Researcher: Which surface of the target, a DUF3805 domain-containing protein, does this 75-residue minibinder cover?

Target sequence: MITKGDYKLKPYISPCGWYSIHLPENWVVEEDVSLISIYNPLKRVGTLQISVYSVPQDQEPDLVEELAKYLIYRVKIRSKSDLISKIKKEANCAFYEVFTEGHRYFSYWMFFKNYKLFFITYGCAADDFGQEIEIIDQILNSLEVP

Starting binder: MKIVLFNSGINVFDNETGERVSFEELKAEVLEAEQDGNYFMFTVRKGGKEYDIFYRAWEEKSLEEALKLLEEALS

Predicted complex (target, then binder):
């Protein structure tokens, strides 16, 4: 199916069938047990990575807290209250983005649906920020959880 | 066991790139371990490189229990 003139998007079903996305035909998916890595092999800009975890049916994760715990450890943010104020929460999705001291850009999503917690990350060089914003948004908006 | 560990919220990070990498059954030395509630953070060394492992448990676990699971998965 063609949804944009620059890209022909095709459906991709995750290894265990837990979710599906649409992504450009010429993009690579590297599959592993619980992590997939998605990127354009012809023009290396950034990498989109998706992991998904089962959550026990008697629990509902606090998406802001889940994302904050990861960010405190990995992104060297020293104040939890400052971090929480910068995490954007909409419905079932928490989002954070940062330009690191290592000249990298990262964006992070946590979302929860049908007892599955998704941890989605995108990274690229800071100088390349924005080049893939539109297509990454299209891929993520196509995500379905049966 | 390894499927359960991966499905319980484990993330492995390459400390040089900051990117997430696949977790495999490979011998690695655990250098550091710490716990914050149901979150566990490990630093491991394999082949001269260091990796951070972030593990989110959905049931209560001691650090010792989490280390046993990690060491079994790494062996």
């Amino acid at each position: 199916m063609i949804t944009k003139g620059d890209y022909k998007l095709k459906p991709y079903i995750s290894p265990c069938g837990w979710y599906s996305i649409h992504l450009p035909e010429n993009w690579v998916v590297e599959e592993d047990v619980s992590l997939i890595s998605i990127y354009n092999p012809l023009k290396r800009v950034g990498t989109l990575q998706i992991s998904v975890y089962s959550v026990p049916q008697d629990q509902e994760p606090d998406l802001v807290e889940e994302l904050a715990k990861y960010l405190i450890y990995r992104v060297k943010i020293r104040s939890k209250s400052d971090l929480i104020s910068k995490i954007k929460k909409e419905a079932n999705c928490a989002f954070y983005e940062v330009f690191t001291e290592g000249h990298r850009y990262f964006s992070y999503w946590m979302f929860f649906k049908n007892y599955k917690l998704f941890f989605i990350t995108y990274g690229c060089a800071a100088d390349d920020f924005g080049q893939e914003i539109e297509i990454i948004d299209q891929i993520l908006n196509s995500l379905e959880v049966p | 066991m390894k499927i359960v560990l991966f499905n319980s919220g484990i993330n492995v990070f390459d400390n040089e790139t900051g990117e997430r990498v696949s977790f495999e059954e490979l011998k690695a030395e655990v250098l550091e371990a710490e716990q914050d509630g149901n979150y566990f953070m490990f630093t491991v060394r394999k082949g001269g490189k260091e990796y951070d492992i972030f593990y989110r448990a959905w049931e209560e676990k001691s650090l010792e229990e989490a280390l046993k699971l990690l060491e079994e998965a790494l062996s």

Modeller: It covers a sheet carrying target Q49, S51, Y53 and F119, the nearby loops, and a helix presenting E66, K69, Y70, Y73 and R74. All structures and binding effects here are computed rather than measured, and may be mistaken. Each design is compared with the template, the best design so far.

Researcher: Does D36->K/D52->W strengthen binding to the target?

Modeller: No, predicted binding gets much weaker. In the template, binder D36 and D52 form salt bridges with target K69 and R74, and D52 also hydrogen-bonds to target Y73. The variant has no reliable placement. Trading acids for a positive charge and a bulky ring plausibly suits this basic patch poorly.

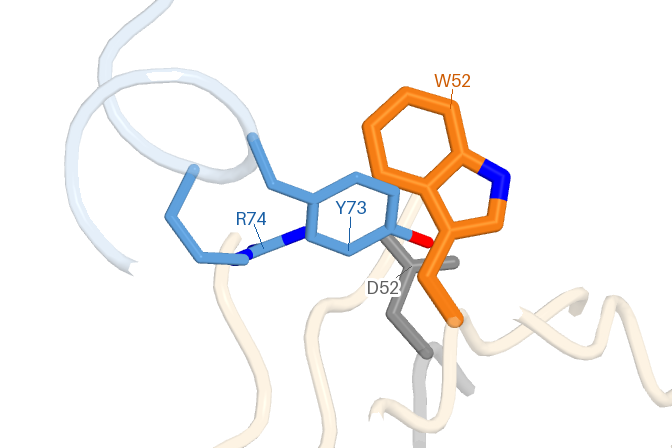
D52->W near target Y73 and R74, with the variant laid onto the earlier pose; the old side chain is gray, the new one orange and target residues blue. These views use one predicted model apiece and draw its polar contacts as dashes; some don't hold up in repeat predictions, and the text doesn't count them.

Researcher: How's binding affected by E24->K/M41->F?

Modeller: Positively, in the prediction, so this becomes the template. Binder E24 sits near the like-charged target D32, whereas K24 rests against it. Binder F41 keeps methionine's contact with target Y73, and binder F13 gains one with target F119. Charge relief or aromatic packing could be responsible.

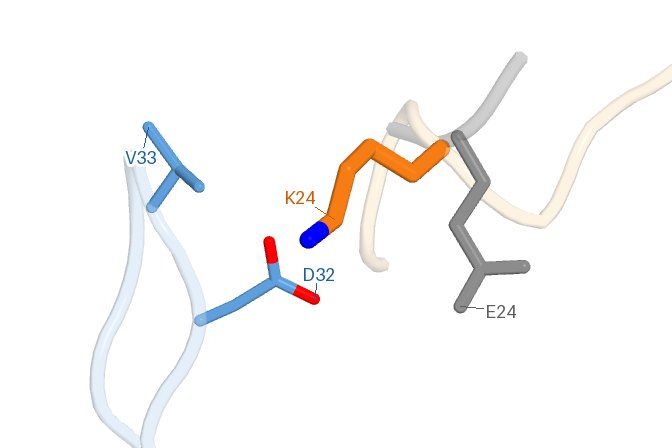
E24->K beside target D32 and V33.

Researcher: What does D36->F/F41->W do to binding?

Modeller: It weakens predicted binding, and the template stays. Binder F36 still touches target K69 but cannot form aspartate's salt bridge, while W41 stays against target Y73. The lost charge pair may outweigh a new hydrogen bond from binder N15 to target R74, though the larger ring at 41 could also matter.

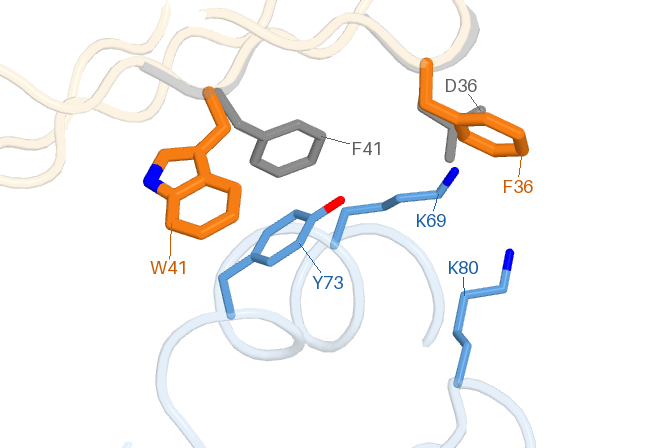
F41->W and D36->F with target K69, Y73 and K80.

Researcher: Does N11->Q/R56->Y strengthen binding?

Modeller: No, modelled binding gets weaker. Binder Q11 keeps the hydrogen bond to target Y53 and adds S51, but leaves Y70. Binder Y56 lies against Y70, giving up arginine's salt bridge with target E66. Binder D36 also loses its bridge to target K69, and binder Y39 its packing against E66, suggesting a poorer fit along the helix.

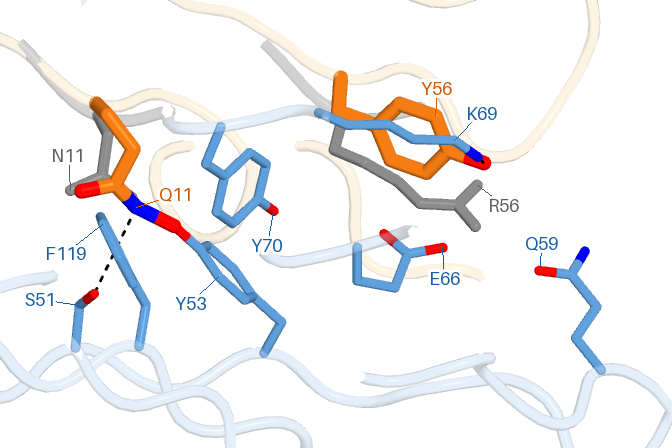
N11->Q and R56->Y among target S51, Y53, E66 and Y70.

Researcher: How's binding affected by F41->L?

Modeller: It isn't, really, by prediction, so the template keeps F41. Leucine meets target Y73 as phenylalanine does, while binder N11 and N15 gain hydrogen bonds to target Y70 and R74. An aromatic ring seems unnecessary at 41.

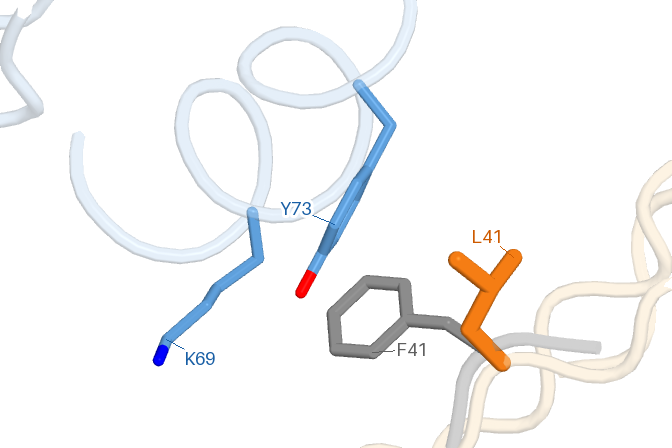
F41->L next to target K69 and Y73.

Researcher: What does T17->V/W58->R do to binding?

Modeller: It greatly weakens predicted binding, leaving no dependable bound arrangement. Binder T17 only grazes target R104 and F106, but binder W58 nestles against target V55, P56 and L117, with a backbone hydrogen bond to Q59. Putting a charge on that nonpolar patch is the likelier cause, although neither mutation is isolated.

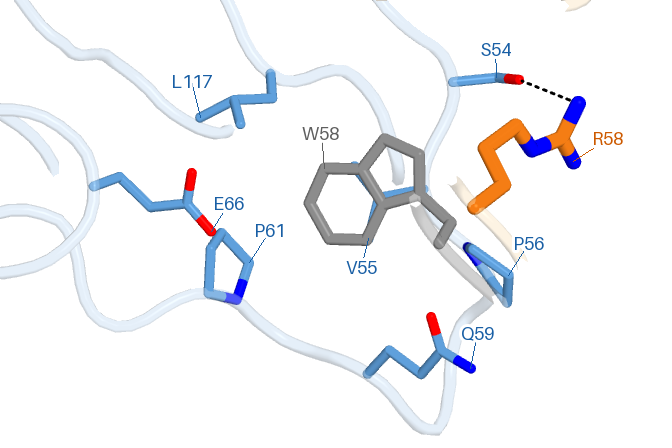
W58->R amid target V55, P56, Q59 and L117.

Researcher: Does F54->W strengthen binding?

Modeller: No, binding is expected to get weaker. Binder F54 lies against target K69 and Y70. Tryptophan retains only Y70, and binder F13 loses contact with target F119. The bigger ring apparently fits less well and disturbs the surrounding packing.

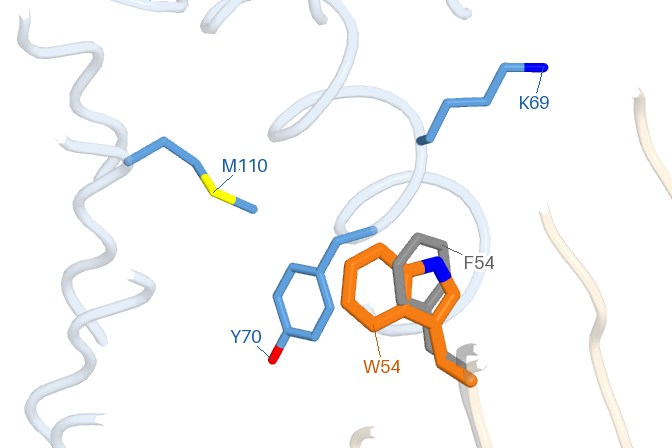
F54->W with target K69, Y70 and M110.

Researcher: How's binding affected by R20->A/E34->Q?

Modeller: Very negatively, as modelled. Binder R20 stretches across target L35, Q49, F119 and T121, hydrogen-bonding to S51, T121 and the backbones of Q49 and F119. Alanine keeps just its own backbone bond to Q49, and binder N11 loses F119. Binder E34 only brushes target Y73, and Q34 makes no lasting contact, so removing arginine probably dominates.

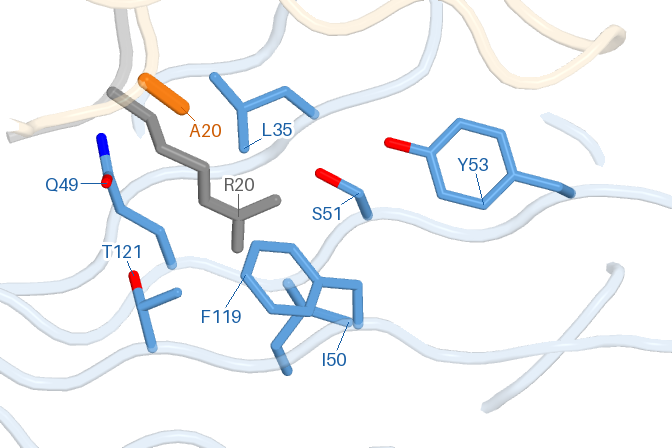
R20->A against target L35, Q49, S51, F119 and T121.

Researcher: What does Y39->E do to binding?

Modeller: It sharply weakens predicted binding, and the binder's position becomes uncertain. Binder Y39 rests on target E66 and K69 and hydrogen-bonds to E66. Glutamate removes the ring and would put a negative charge beside E66, probably adding repulsion to the lost packing.

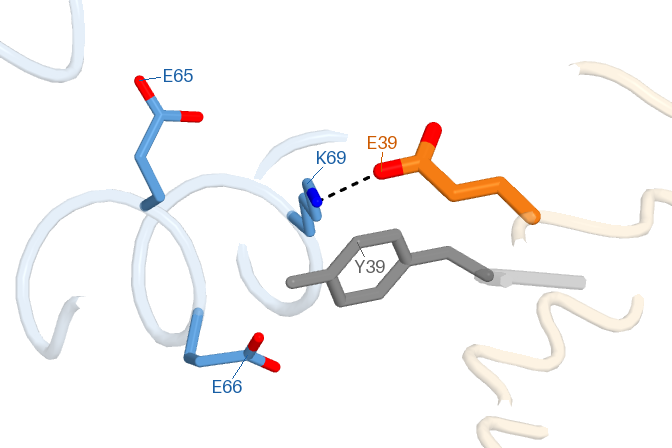
Y39->E near target E65, E66 and K69.

Researcher: Does S62->A strengthen binding?

Modeller: Yes, it strengthens predicted binding, and A62 joins the template. Neither residue has a lasting target contact from this spot in the binder's helix. Elsewhere, binder N15, E34 and W58 gain contacts with target R74, Y73 and E66 respectively, while binder S22 loses its hydrogen bond to target D32. Alanine favors helices, so an indirect effect is plausible.

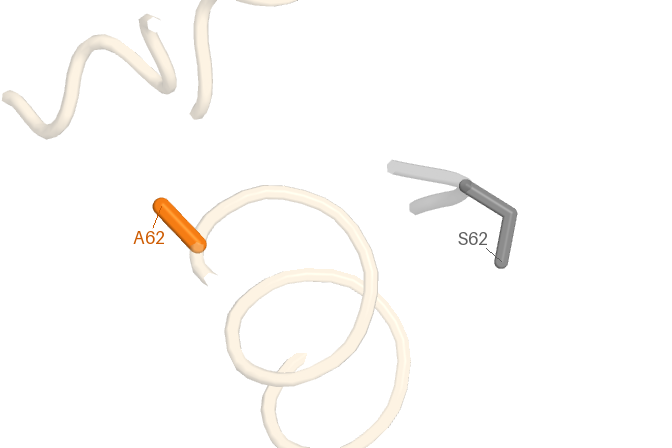
S62->A, with the old binder laid onto the new pose and no target residue close enough to draw.

Researcher: How's binding affected by F13->M/E34->L?

Modeller: Very negatively, in the prediction, with no trustworthy complex emerging. Binder F13 sits against target R74 and F119, and binder E34 now touches and hydrogen-bonds to target Y73. Methionine lacks the flat ring and leucine cannot make that bond; either loss could matter.

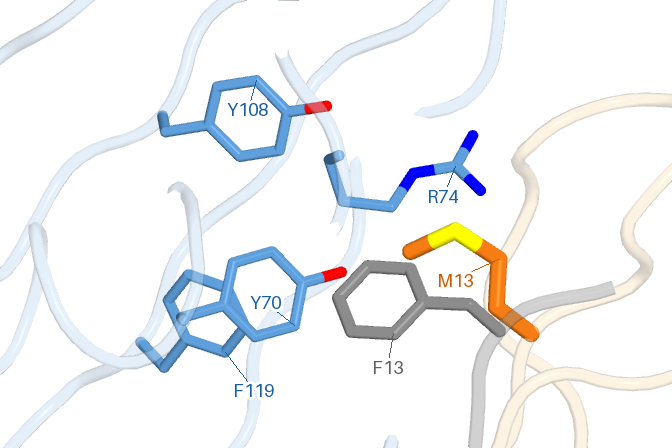
F13->M among target Y70, R74, Y108 and F119.

Researcher: What does R20->S/F54->M do to binding?

Modeller: It weakens computed binding by a wide margin. Binder S20 hydrogen-bonds to target Q49 but is too short for the rest of arginine's network. Binder M54 keeps target Y70 and loses K69, while binder N11 and N15 lose target F119 and R74. Suspicion again falls on R20's removal, with F54's possibly contributing.

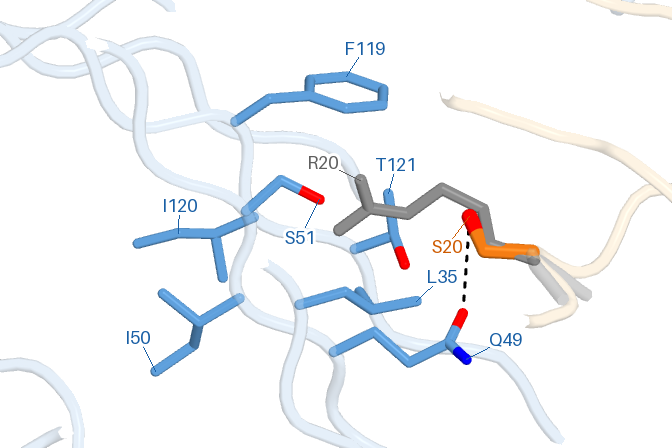
R20->S against target L35, Q49, S51, F119 and T121.

Researcher: Does G9->P/E19->F strengthen binding?

Modeller: Yes, predicted binding is stronger, and both enter the template. Binder position 19 trades a salt bridge with target R104 for packing against T47, F106 and G123. Binder position 9 goes from grazing target Y53 to grazing S34. Binder I10 now meets Y53, and binder T17's backbone bonds to R104. The ring's packing or a stiffer proline loop might explain the gain.

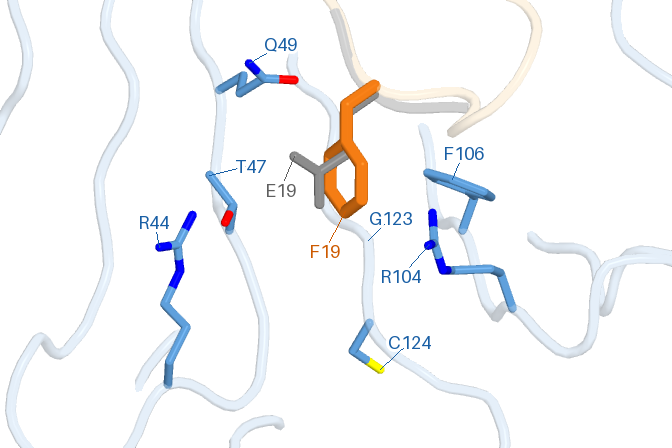
E19->F with target T47, R104, F106 and G123.

Researcher: How's binding affected by G18->E/V21->Y?

Modeller: Very negatively, as computed. Binder E18 leans on target F106, which glycine only skims, and position 21 hardly reaches target L35 either way. Binder I10, E34 and W58 lose contacts with target Y53, Y73 and E66. The local contacts don't explain so large a drop; added bulk on this strand may shift the binder.

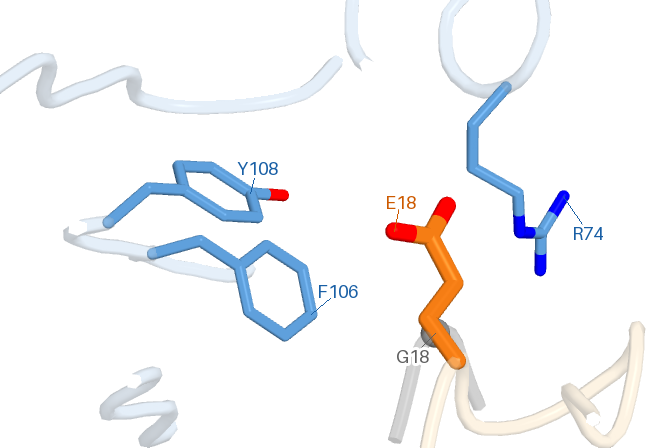
G18->E near target R74, F106 and Y108.

Researcher: What does E34->H do to binding?

Modeller: Nothing notable; predicted binding holds steady and E34 stays. The binder's glutamate hydrogen-bonds to target Y73, whereas histidine lies against it. One interaction seems to substitute for the other.

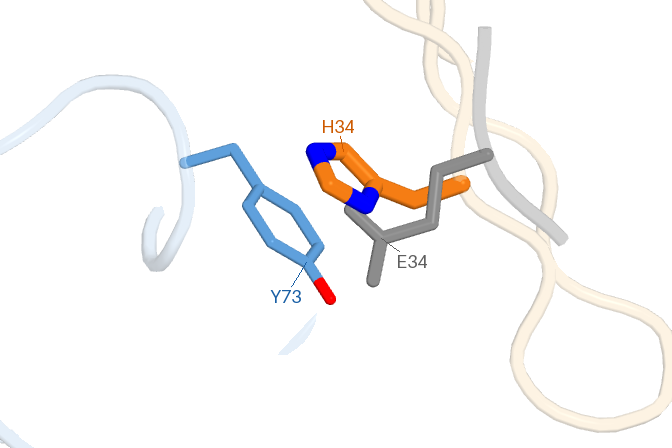
E34->H beside target Y73.

Researcher: Does Y39->F/E59->H strengthen binding?

Modeller: No, modelled binding stays about the same, and neither is kept. Binder F39 loses the hydrogen bond to target E66 but still covers E66 and K69. Binder H59 touches target P56 as glutamate does. The ring at 39 appears to matter more than the hydroxyl.

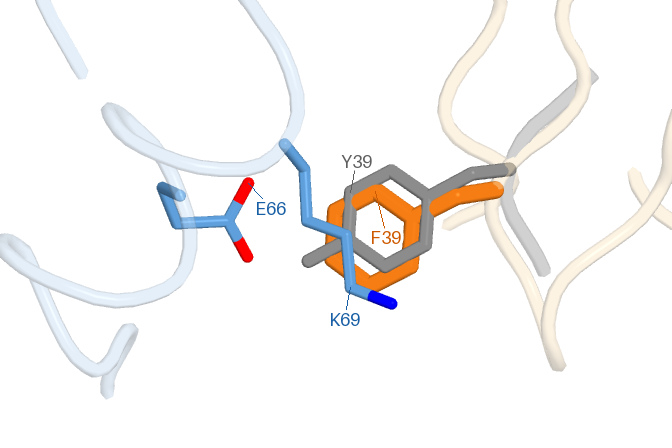
Y39->F next to target E66 and K69.

Researcher: How's binding affected by S8->K/Y55->I?

Modeller: Positively, by prediction, making this the template. Neither binder position has a persistent target contact before or after. Binder P9 gains packing with target V33 and binder N11 a hydrogen bond to target S34, while binder I10 and N11 slip away from target Y53 and Y70. The effect looks indirect, and the contacts leave its cause open.

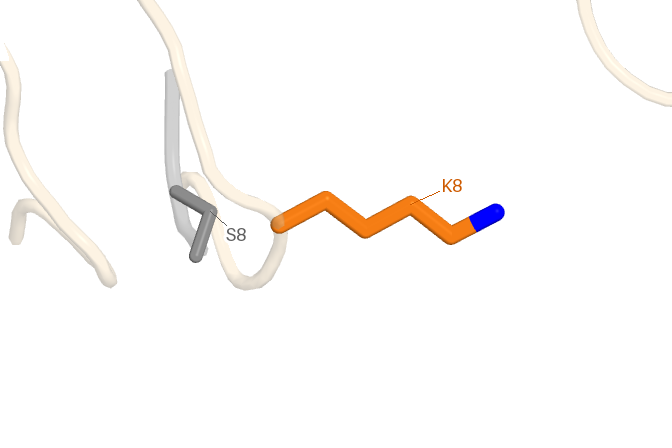
S8->K, with no target residue near enough to show.

Researcher: What does K24->E do to binding?

Modeller: Nothing notable; expected binding holds steady, so K24 remains. Binder K24 now only brushes target V33, and glutamate settles against that same residue. Charge here seems unimportant in this template, which cautions against crediting the earlier gain to lysine alone.

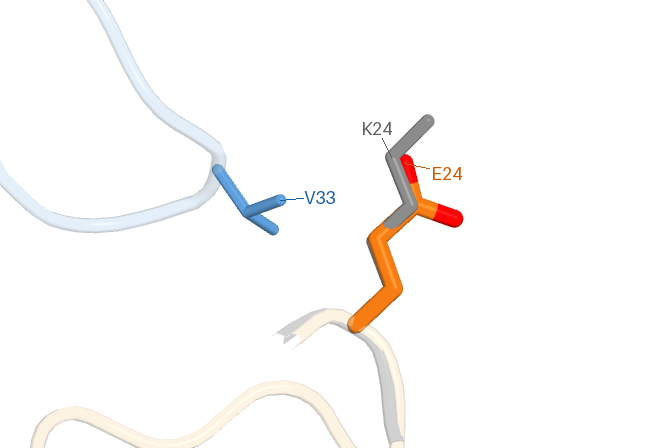
K24->E beside target V33.

Researcher: Does F19->E/F41->Y strengthen binding?

Modeller: No, predicted binding stays about the same, and the template stands. Binder E19 regains the salt bridge with target R104 but gives up T47, F106 and G123. Binder Y41 keeps target Y73, adds packing with K69 and I72, and hydrogen-bonds to K69's backbone. The mutations may offset each other, or both may be neutral.

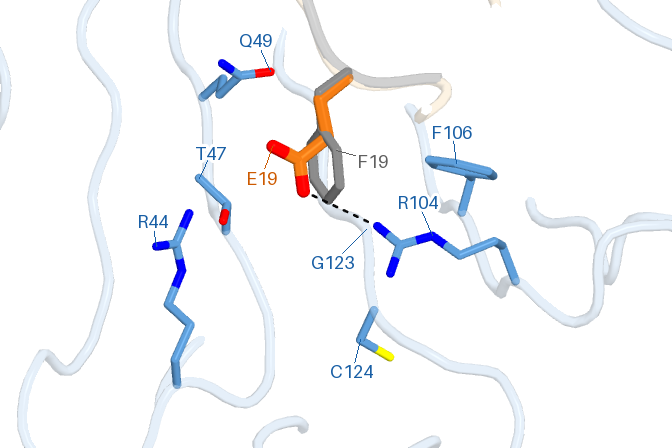
F19->E with target T47, R104, F106 and G123.

Researcher: Which design comes out best overall?

Modeller: The one carrying S8->K/G9->P/E19->F/E24->K/M41->F/Y55->I/S62->A. It is predicted to bind far better than the start, with a confidently modelled interface.

Final binder: MKIVLFNKPINVFDNETGFRVSFKELKAEVLEAEQDGNYFFFTVRKGGKEYDIFIRAWEEKALEEALKLLEEALS

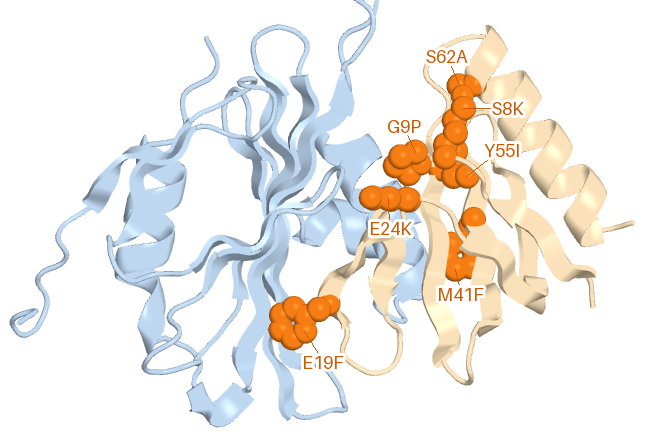
The whole final complex, with the target pale blue, the binder pale orange and side chains that differ from the start as orange spheres.

Researcher: So what does this target want from a binder?

Modeller: On the target's sheet, the predictions favor a long hydrogen-bond donor, binder R20, reaching target Q49, S51, F119 and T121. They also favor binder F13's ring between target Y70, R74 and F119, a small polar N11 near target S34 and Y53, and a large aromatic, W58, on target V55, P56 and L117. Those preferences are inferred from contacts and paired mutations.

Along the target's helix, they favor complementary charges, with binder D36, D52 and R56 facing target K69, R74 and E66. Among these sit a ring at binder position 39, phenylalanine rather than tryptophan at 54, and a hydrophobic side chain at 41, where leucine also serves. Binder position 34 accepts glutamate or histidine, and 19 can offer either a ring to target F106 or, at least alongside Y41, an acid to target R104.

The predictions argue against shortening binder R20, putting an acid at 39, placing a charge at 58, stripping the helix's salt bridges, or enlarging 18 and 21 together. They favor preserving that core while varying its edges and positions away from the target, such as 62.